Mutational analysis of a nanobody designed against CyaY

The target is the iron-sulfur cluster assembly protein CyaY from Alteromonadales.

Target sequence: MALDHSQYHQLADAVLDHITATIDDADLDLDYEQAGNVLELECADDSQIIINKQEAMNQIWVATKFGGFHFSYEEGEWKDDRSGVELYGFLAEAITKQGGEVIRF

Starting nanobody, numbered sequentially: QLQLVESGGGLVQPGGSLRLSCEASGFTVSDYATYWYRQAPGKQRELVAFIFVLGTTNYADSVKGRFTISRDNAKNTVYLQMNSLRPEDTAIYYCAKDDTTDGSDTLYWGKGTPVTVSS

Backbone model:
């Protein structure tokens, strides 16, 4: 069964909140701005990782220097529709490779 | 000029092993997600294995425990070690990478290397 609008936003917002809370707690050289459905991470070299709620598809889209990934909620996890990779492990790795900061979500 | 060139395919008996190579040129392979896909006759291409930029991997359920994706950064090459091969693994195997053009969700594909598992 597909998620309804309310369920999707509850789950997707929890992801964005967890990401920003983790960054705040870790005191990293990694900034962020959030406006509406978009969370923008700014790495120390001014490159960006863009995390976008894509509600029409019930997905979270992430754009990195290494490619774009589209995560769907599956049995308690967000997994990319192409690679099957889990969102938090992927994001931690992307932040480290692109921005040089080690983070655990 | 970007290229992905697969090699190492061939004919092998059930239970046998093959190692596929995907040699990249024109870019650094560890700067991109890299995939192995396969396409059996009359079927759509399907994910086999995935490796990310610092080594996180994922596998299709049908190959877990039998196939291993790896990368040698000094050789700019991604490998697929295929063990305990079955007739159902018969397919053309493709290496692919994410295209990082702004707004693009496409994959850049290699030419493919055929694998036949048969008695």
């Amino acid at each position: 069964m597909a998620l309804d609008h309310s369920q999707y936003h509850q789950l997707a917002d929890a992801v964005l909140d967890h990401i920003t809370a983790t960054i705040d707690d870790a005191d990293l050289d990694l900034d962020y701005e959030q406006a509406g459905n978009v969370l923008e991470l700014e790495c120390a070299d001014d490159s960006q990782i863009i995390i976008n709620k894509q509600e029409a598809m019930n997905q979270i889209w992430v754009a990195t220097k290494f490619g774009g990934f589209h995560f769907s909620y599956e049995e308690g996890e967000w997994k990319d529709d192409r690679s099957g990779v889990e969102l938090y492990g992927f994001l931690a790795e992307a932040i480290t490779k692109q921005g040089g900061e080690v983070i655990r979500f | 000029q970007l290229q992905l060139v697969e090699s190492g395919g061939g004919l092998v008996q059930p239970g046998g092993s093959l190692r596929l190579s995907c040699e990249a040129s024109g870019f650094t392979v560890s700067d991109y997600a890299t995939y192995w896909y396969r396409q059996a006759p009359g079927k759509q291409r399907e994910l086999v294995a995935f490796i990310f930029v610092l080594g996180t991997t994922n596998y299709a359920d049908s190959v877990k425990g039998r196939f291993t994706i790896s990368r040698d950064n000094a050789k700019n090459t991604v490998y697929l070690q295929m063990n305990s091969l079955r007739p159902e693994d018969t397919a053309i195997y493709y290496c692919a990478k994410d295209d990082t053009t702004d707004g693009s969700d496409t994959l850049y594909w290699g030419k493919g290397t055929p694998v036949t598992v048969s008695s």

All structures and outcomes here come from computational prediction, and none has been measured in a laboratory.

1. The nanobody variant p.Val53Gln/p.Asn58His ranks far worse than the starting sequence. Originally, Val53 in CDR2 rests against target Phe66, Glu93 and Lys97, while Asn58 hydrogen-bonds to the backbone of target Ser83. The variant cannot be placed reliably, so the cost of either mutation is unknown.

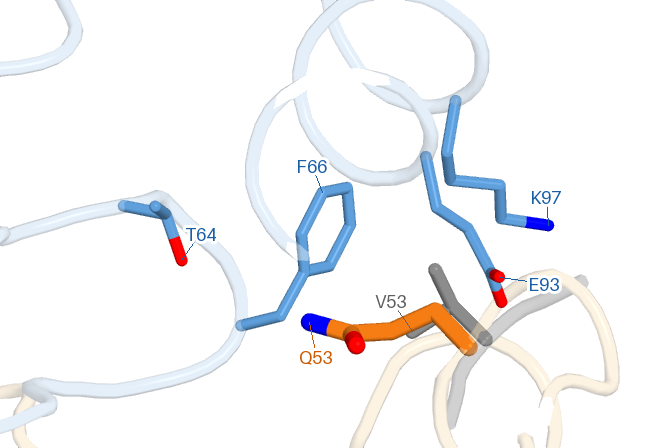
Overlay of p.Val53Gln on the parent pose, with the old side chain gray, the new one orange, and target Phe66, Glu93 and Lys97 blue. Each close-up shows one of several predicted models, with close polar atoms joined by dashes; the description keeps to bonds found in a majority of the models.

2. The pair p.Ala33Ile/p.Asn58Ser is computed to be strongly unfavorable. Ala33 in CDR1 lies against target Phe69, where a branched side chain may not fit, and serine may fall short of the backbone that Asn58 reaches. No dependable complex emerges to test either idea.

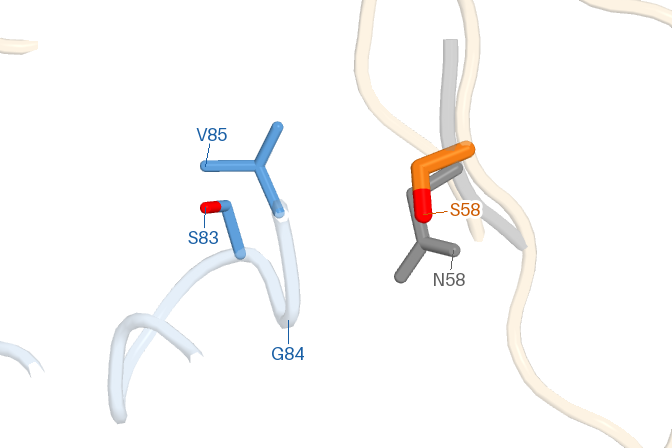
Overlay of p.Asn58Ser on the parent pose, beside target Ser83, Gly84 and Val85.

3. The variant p.Thr56Ser/p.Asp105Arg outperforms the start in silico and becomes the parent sequence. Ser56 in CDR2 retains a hydrogen bond to target Glu93. In CDR3, Arg105 keeps the contacts with target His70 and adds salt bridges to target Asp80 and Asp81, plus a hydrogen bond to the target's Gly68 backbone. Pairing with these acids plausibly outweighs repulsion from nearby target Arg82, although neither mutation is tested alone.

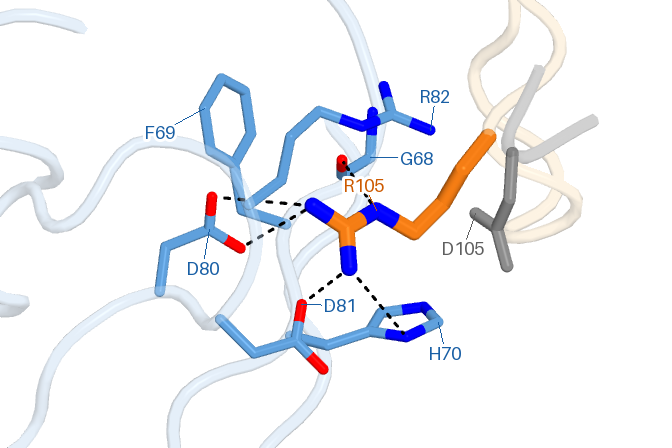
Mutation p.Asp105Arg among target Gly68, His70, Asp80, Asp81 and Arg82.

4. With p.Thr101Leu/p.Arg105Asp, the nanobody ranks far worse than the parent sequence. CDR3 position 101 shifts from target Thr64 and Lys65 to Ala63, Gly67 and Gly68. Asp105 pairs with target Arg82 but gives up the bridges to Asp80 and Asp81, probably a poor exchange.

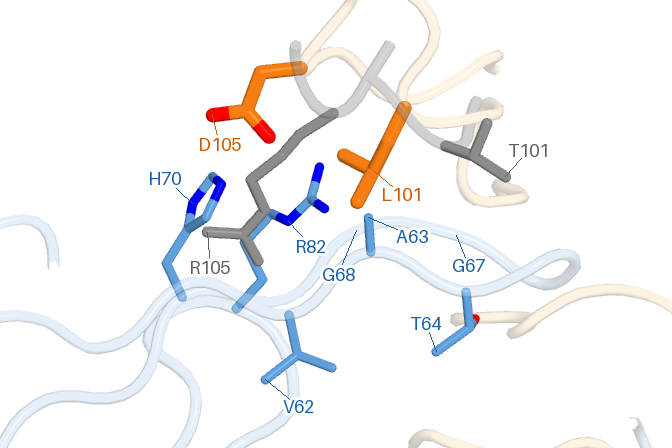
Mutations p.Thr101Leu/p.Arg105Asp near target Ala63, Gly67, Gly68, His70 and Arg82.

5. In CDR1, p.Asp31Trp/p.Tyr32Asp underperforms severely in silico. It removes the acid that pairs with target Lys97 and a ring that grazes target Lys65 and Phe66. The lost salt bridge may matter, but the new arrangement is too uncertain to interpret.

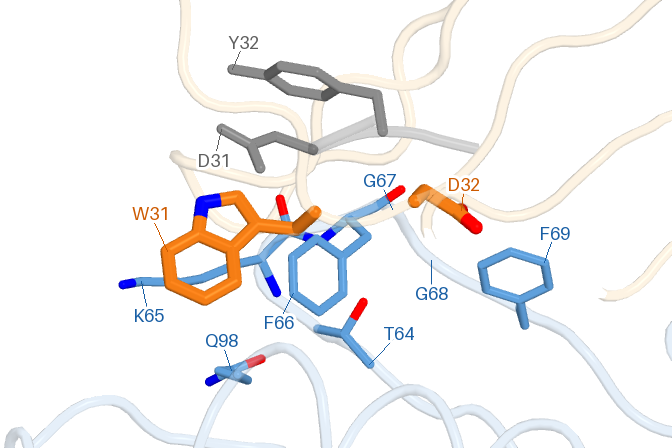
Overlay of p.Asp31Trp/p.Tyr32Asp on the parent pose, near target Lys65, Phe66 and Gln98.

6. The combination p.Asn58Lys/p.Thr101Ser/p.Arg105Asp is computed to be unfavorable. Lys58 lies against target Gly84 and Val85 without the former hydrogen bond to Ser83, and nanobody Ser101 finds no lasting partner. Asp105 again forfeits target Asp80 and Asp81, which supports, without proving, a preference for arginine.

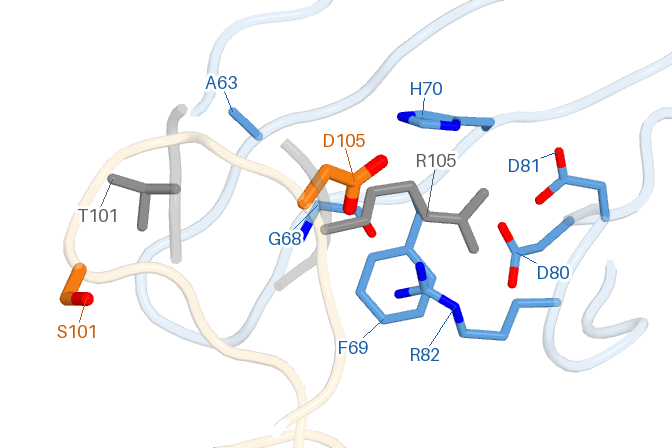
Mutations p.Thr101Ser/p.Arg105Asp with target Ala63, His70, Asp80, Asp81 and Arg82.

7. The variant p.Thr34Met/p.Thr100Ser/p.Thr106Ala ranks better, and all three mutations pass into the parent sequence. In CDR3, Ser100 hydrogen-bonds to the backbone of target Gly68, which threonine only brushed, and Ala106 lightly meets target Arg82. Met34 in CDR1 makes no persistent contact. Elsewhere, nanobody Ser30 gains a backbone hydrogen bond to target Lys97, while nanobody Asp98 leaves target Gly67. The new hydrogen bonds may explain the gain, but no single mutation can be credited.

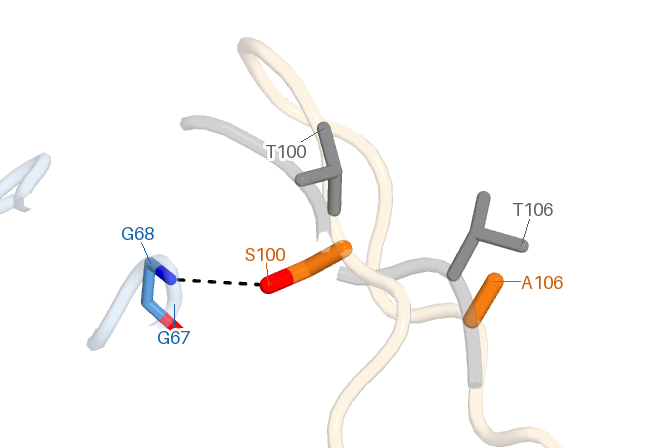
Mutations p.Thr100Ser/p.Thr106Ala with target Gly67 and Gly68.

8. Introducing p.Ser30Ala/p.Phe52His/p.Asp98Ser is computed to be highly unfavorable. In the parent sequence, Phe52 of CDR2 nestles among target Phe66, Phe69, Phe90, Glu93 and Ala94, and Asp98 of CDR3 pairs with target Arg82. A more polar ring and a missing charge could each explain why no convincing complex is predicted.

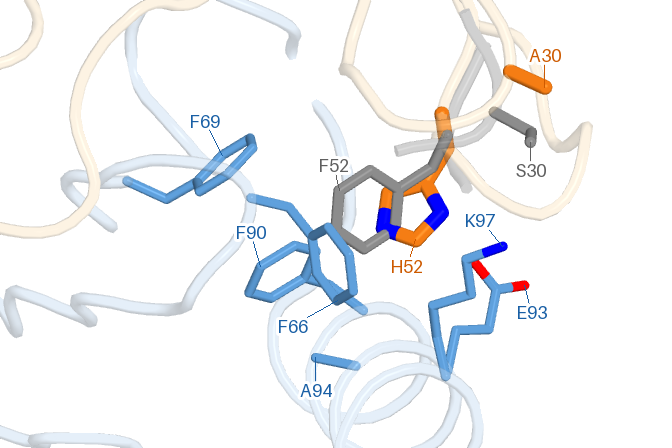
Mutations p.Ser30Ala/p.Phe52His near target Phe66, Phe69, Phe90 and Lys97.

9. The CDR2 pair p.Phe52Val/p.Ser56Trp ranks far worse. Its placement is unresolved, but valine probably underfills the aromatic pocket, and tryptophan puts a bulky ring where a small hydroxyl group bonded to target Glu93.

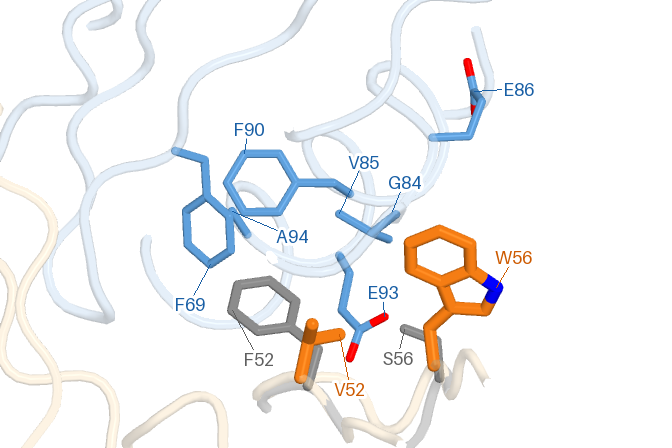
Overlay of p.Phe52Val/p.Ser56Trp on the parent pose, with target Phe69, Val85, Phe90 and Glu93.

10. In silico, p.Tyr35Phe/p.Ser100Tyr underperforms by a wide margin. Phe35 in CDR1 still touches target Arg82 and also reaches Ser83. Nanobody Tyr100 covers target Ala63, Gly67 and Gly68 but loses serine's hydrogen bond, and the bond from nanobody Ser30 to target Lys97 disappears too. The extra packing apparently fails to compensate.

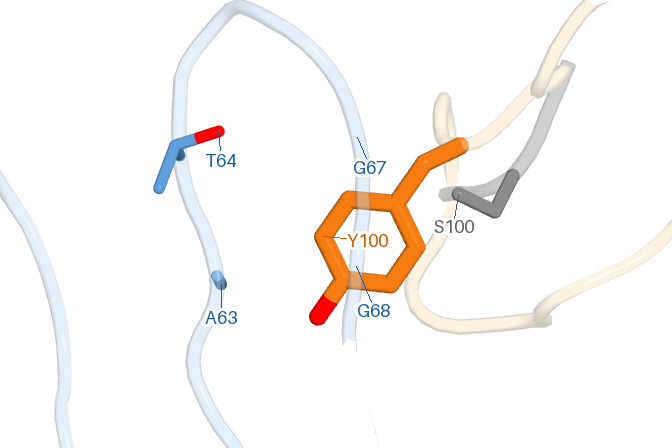
Mutation p.Ser100Tyr beside target Ala63, Thr64, Gly67 and Gly68.

11. The variant p.Asp31Met/p.Leu54Arg ranks worse. Met31 leans on target Phe66 and Lys97 in place of the salt bridge. Arg54 in CDR2 preserves leucine's contacts with target Glu93, Thr96 and Lys97, while other contacts are both gained and lost. Removing an acid and adding a base near the same lysine plausibly spoils the charge match.

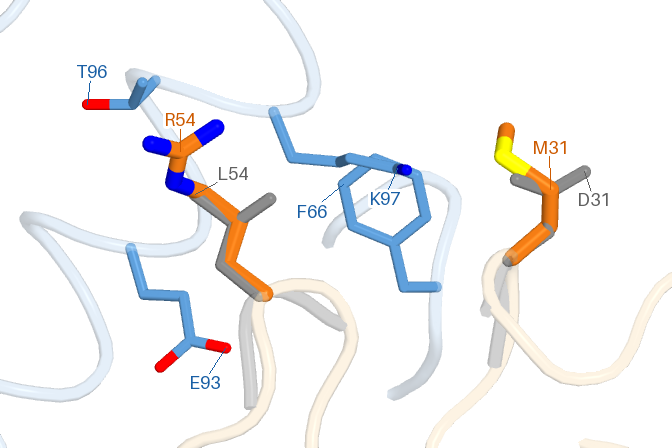
Mutations p.Asp31Met/p.Leu54Arg with target Phe66, Glu93, Thr96 and Lys97.

12. The pair p.Asp31Ile/p.Leu107Glu is computed to be very unfavorable. Isoleucine cannot form a salt bridge with target Lys97, and glutamate replaces the CDR3 leucine that lies along target Arg82. Although an acid might seem suited to that arginine, no trustworthy arrangement results.

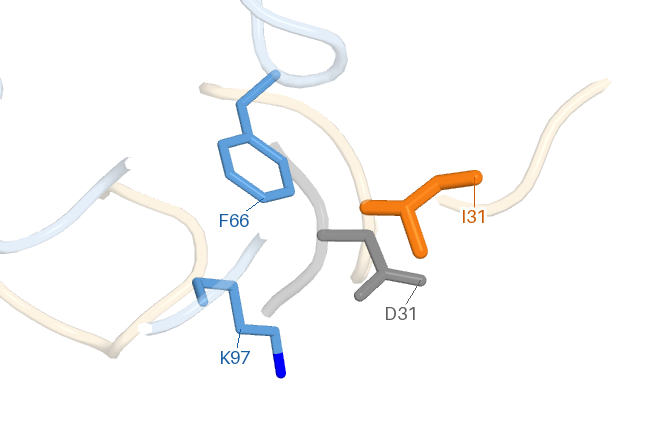
Mutation p.Asp31Ile beside target Phe66 and Lys97.

13. With p.Phe52Leu/p.Ser56Asn, the nanobody greatly underperforms in silico. Leucine remains hydrophobic and asparagine could still hydrogen-bond to target Glu93, yet the complex is poorly defined. The target's phenylalanine cluster may need a flat ring, though position 56 could also be responsible.

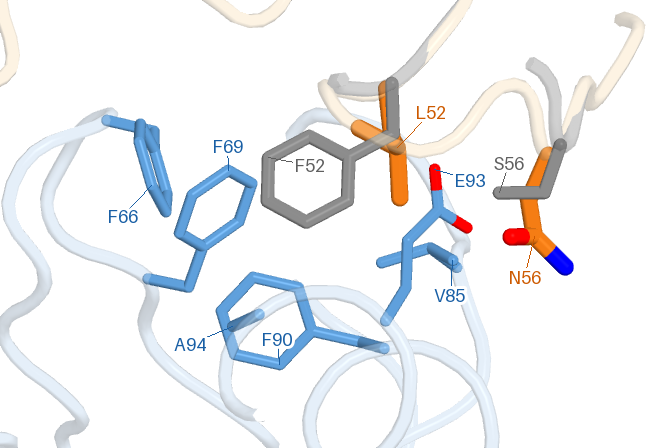
Overlay of p.Phe52Leu/p.Ser56Asn on the parent pose, with target Phe66, Phe69, Phe90 and Glu93.

14. The combination p.Phe50His/p.Gly55Arg/p.Ser100Leu ranks far worse. In the parent's CDR2, Phe50 covers target Phe69, Ser83 and Val85, and the Gly55 backbone bonds to target Glu93. Histidine is more polar, arginine may strain the loop, and leucine lacks the hydroxyl of Ser100. Without a reliable structure, these remain conjectures.

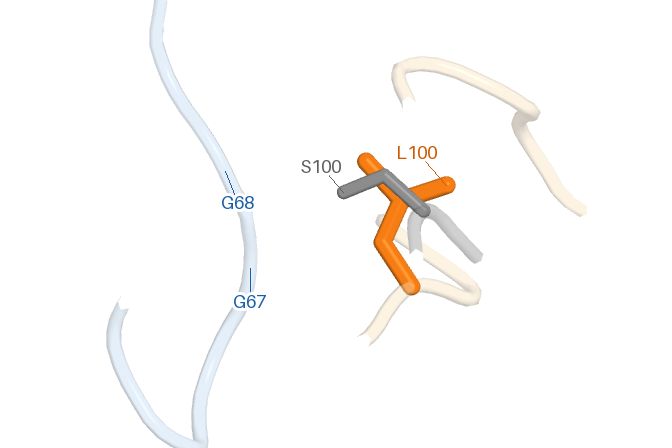
Mutation p.Ser100Leu beside target Gly67 and Gly68.

15. The variant p.Ser30Trp/p.Phe52Tyr/p.Val53Ile is computed to be strongly unfavorable. Each mutation enlarges a side chain at or near the target's aromatic pocket and Lys97. Crowding is a reasonable inference, although the new contacts cannot be established.

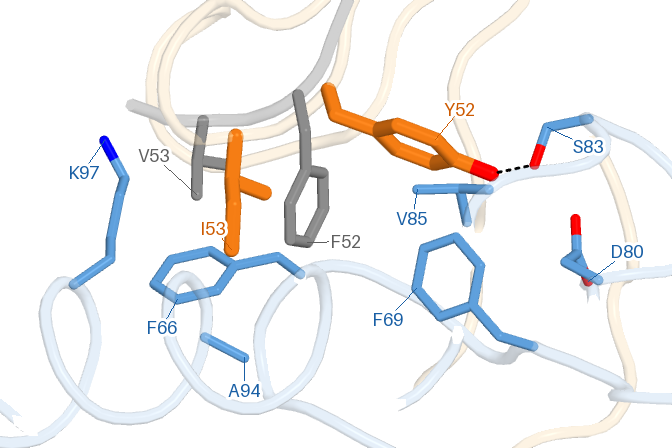
Mutations p.Phe52Tyr/p.Val53Ile among target Phe66, Phe69, Ala94 and Lys97.

16. In CDR3, p.Ser100Gly/p.Asp102Gly/p.Ala106Thr underperforms in silico. The Ser100 hydrogen bond gives way to backbone bonds from nanobody Gly102 and Ser104 to target Gly68, while Thr106 only skims target Arg82. Despite other added bonds, nanobody Phe52 loses target Phe69, and the Val53 and Gly55 backbones release target Glu93. A more flexible CDR3 may be shifting the fit at the expense of CDR2.

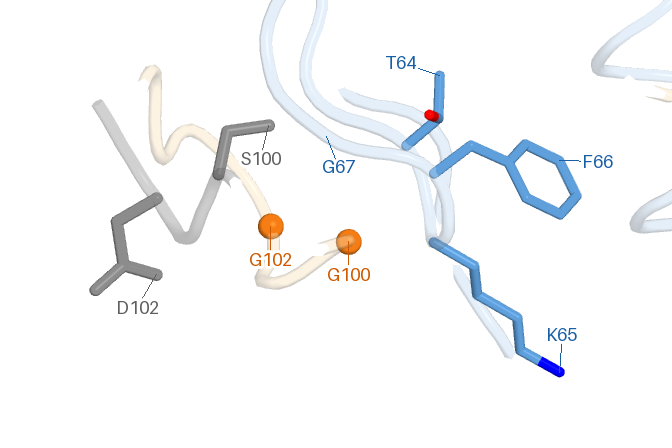
Mutations p.Ser100Gly/p.Asp102Gly near target Lys65, Phe66 and Gly67, with the parent overlaid on the variant's pose.

17. The pair p.Asp31Leu/p.Asp98Ile ranks far worse. Hydrophobic side chains replace the acids that pair with target Lys97 and Arg82. No credible complex is predicted, consistent with these salt bridges helping to orient the nanobody.

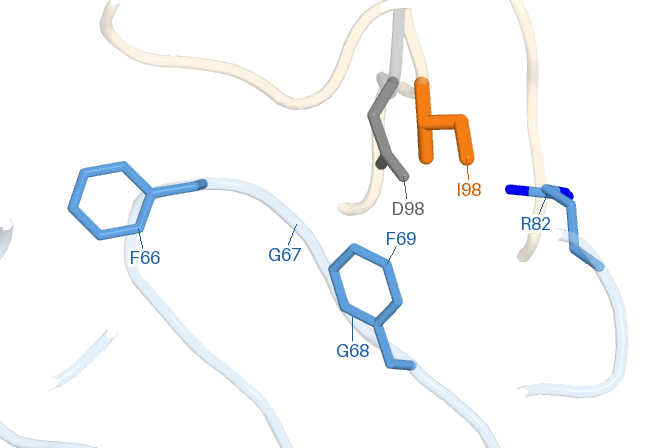
Overlay of p.Asp98Ile on the parent pose, near target Gly67, Phe69 and Arg82.

18. The variant p.Asp102Gly/p.Gly103Phe is computed to be favorable, and both CDR3 mutations are kept. Whereas Gly103 only grazed target Trp61 and His70, Phe103 settles onto target Ile50, Asn52, Trp61, Val62 and Ala63, and its backbone bonds to target His70. Gly102 makes only light contact. Nanobody Tyr32 and Ala33 engage target Phe66, although nanobody Ser100 and Arg105 lose hydrogen bonds to target Gly68 and Arg82, respectively. Covering this largely nonpolar strand surface probably drives the gain, but the neighboring glycine may help.

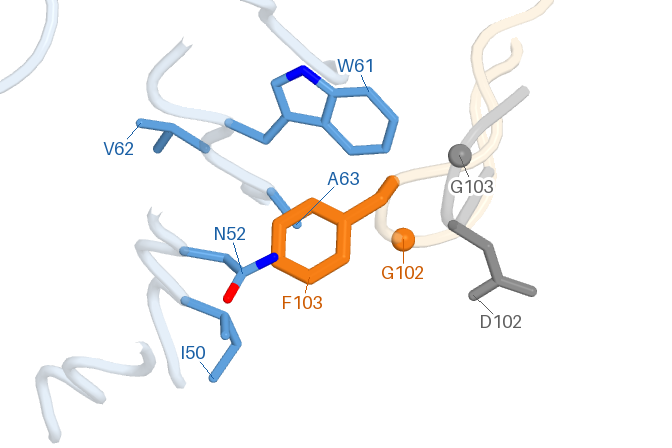
Mutations p.Asp102Gly/p.Gly103Phe with target Ile50, Asn52, Trp61, Val62 and Ala63.

Variant 18 is the best overall and ranks far better than the start. It carries p.Thr34Met/p.Thr56Ser/p.Thr100Ser/p.Asp102Gly/p.Gly103Phe/p.Asp105Arg/p.Thr106Ala.

Final sequence: QLQLVESGGGLVQPGGSLRLSCEASGFTVSDYAMYWYRQAPGKQRELVAFIFVLGSTNYADSVKGRFTISRDNAKNTVYLQMNSLRPEDTAIYYCAKDDSTGFSRALYWGKGTPVTVSS

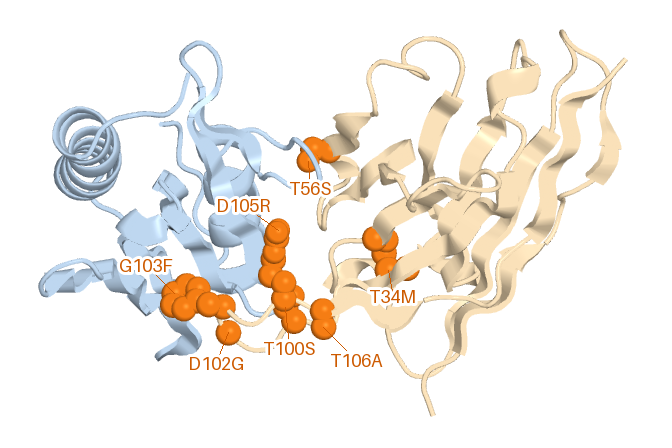
The final complex, with the target pale blue, the nanobody pale orange, and side chains that differ from the start as orange spheres.

Against CyaY, the predictions favor a binder anchored by aromatic rings. Nanobody Phe52 occupies the pocket lined by target Phe66, Phe69 and Phe90, with nanobody Phe50 alongside, and Phe103 covers the strands around target Trp61. The CDR2 backbone at positions 53 to 55, together with a small hydroxyl side chain at 56, holds target Glu93, while nanobody Asn58 bonds to the target's Ser83 backbone.

They also favor complementary charges around those anchors: aspartate at 31 for target Lys97, aspartate at 98 for target Arg82, and arginine at 105 for target Asp80 and Asp81. Serine suits position 100, beside target Gly67 and Gly68. The changes to avoid are replacing Phe52, even conservatively, removing these salt bridges, and adding bulk at 56 or 100. Because every variant combines mutations, each of these positional preferences is an inference.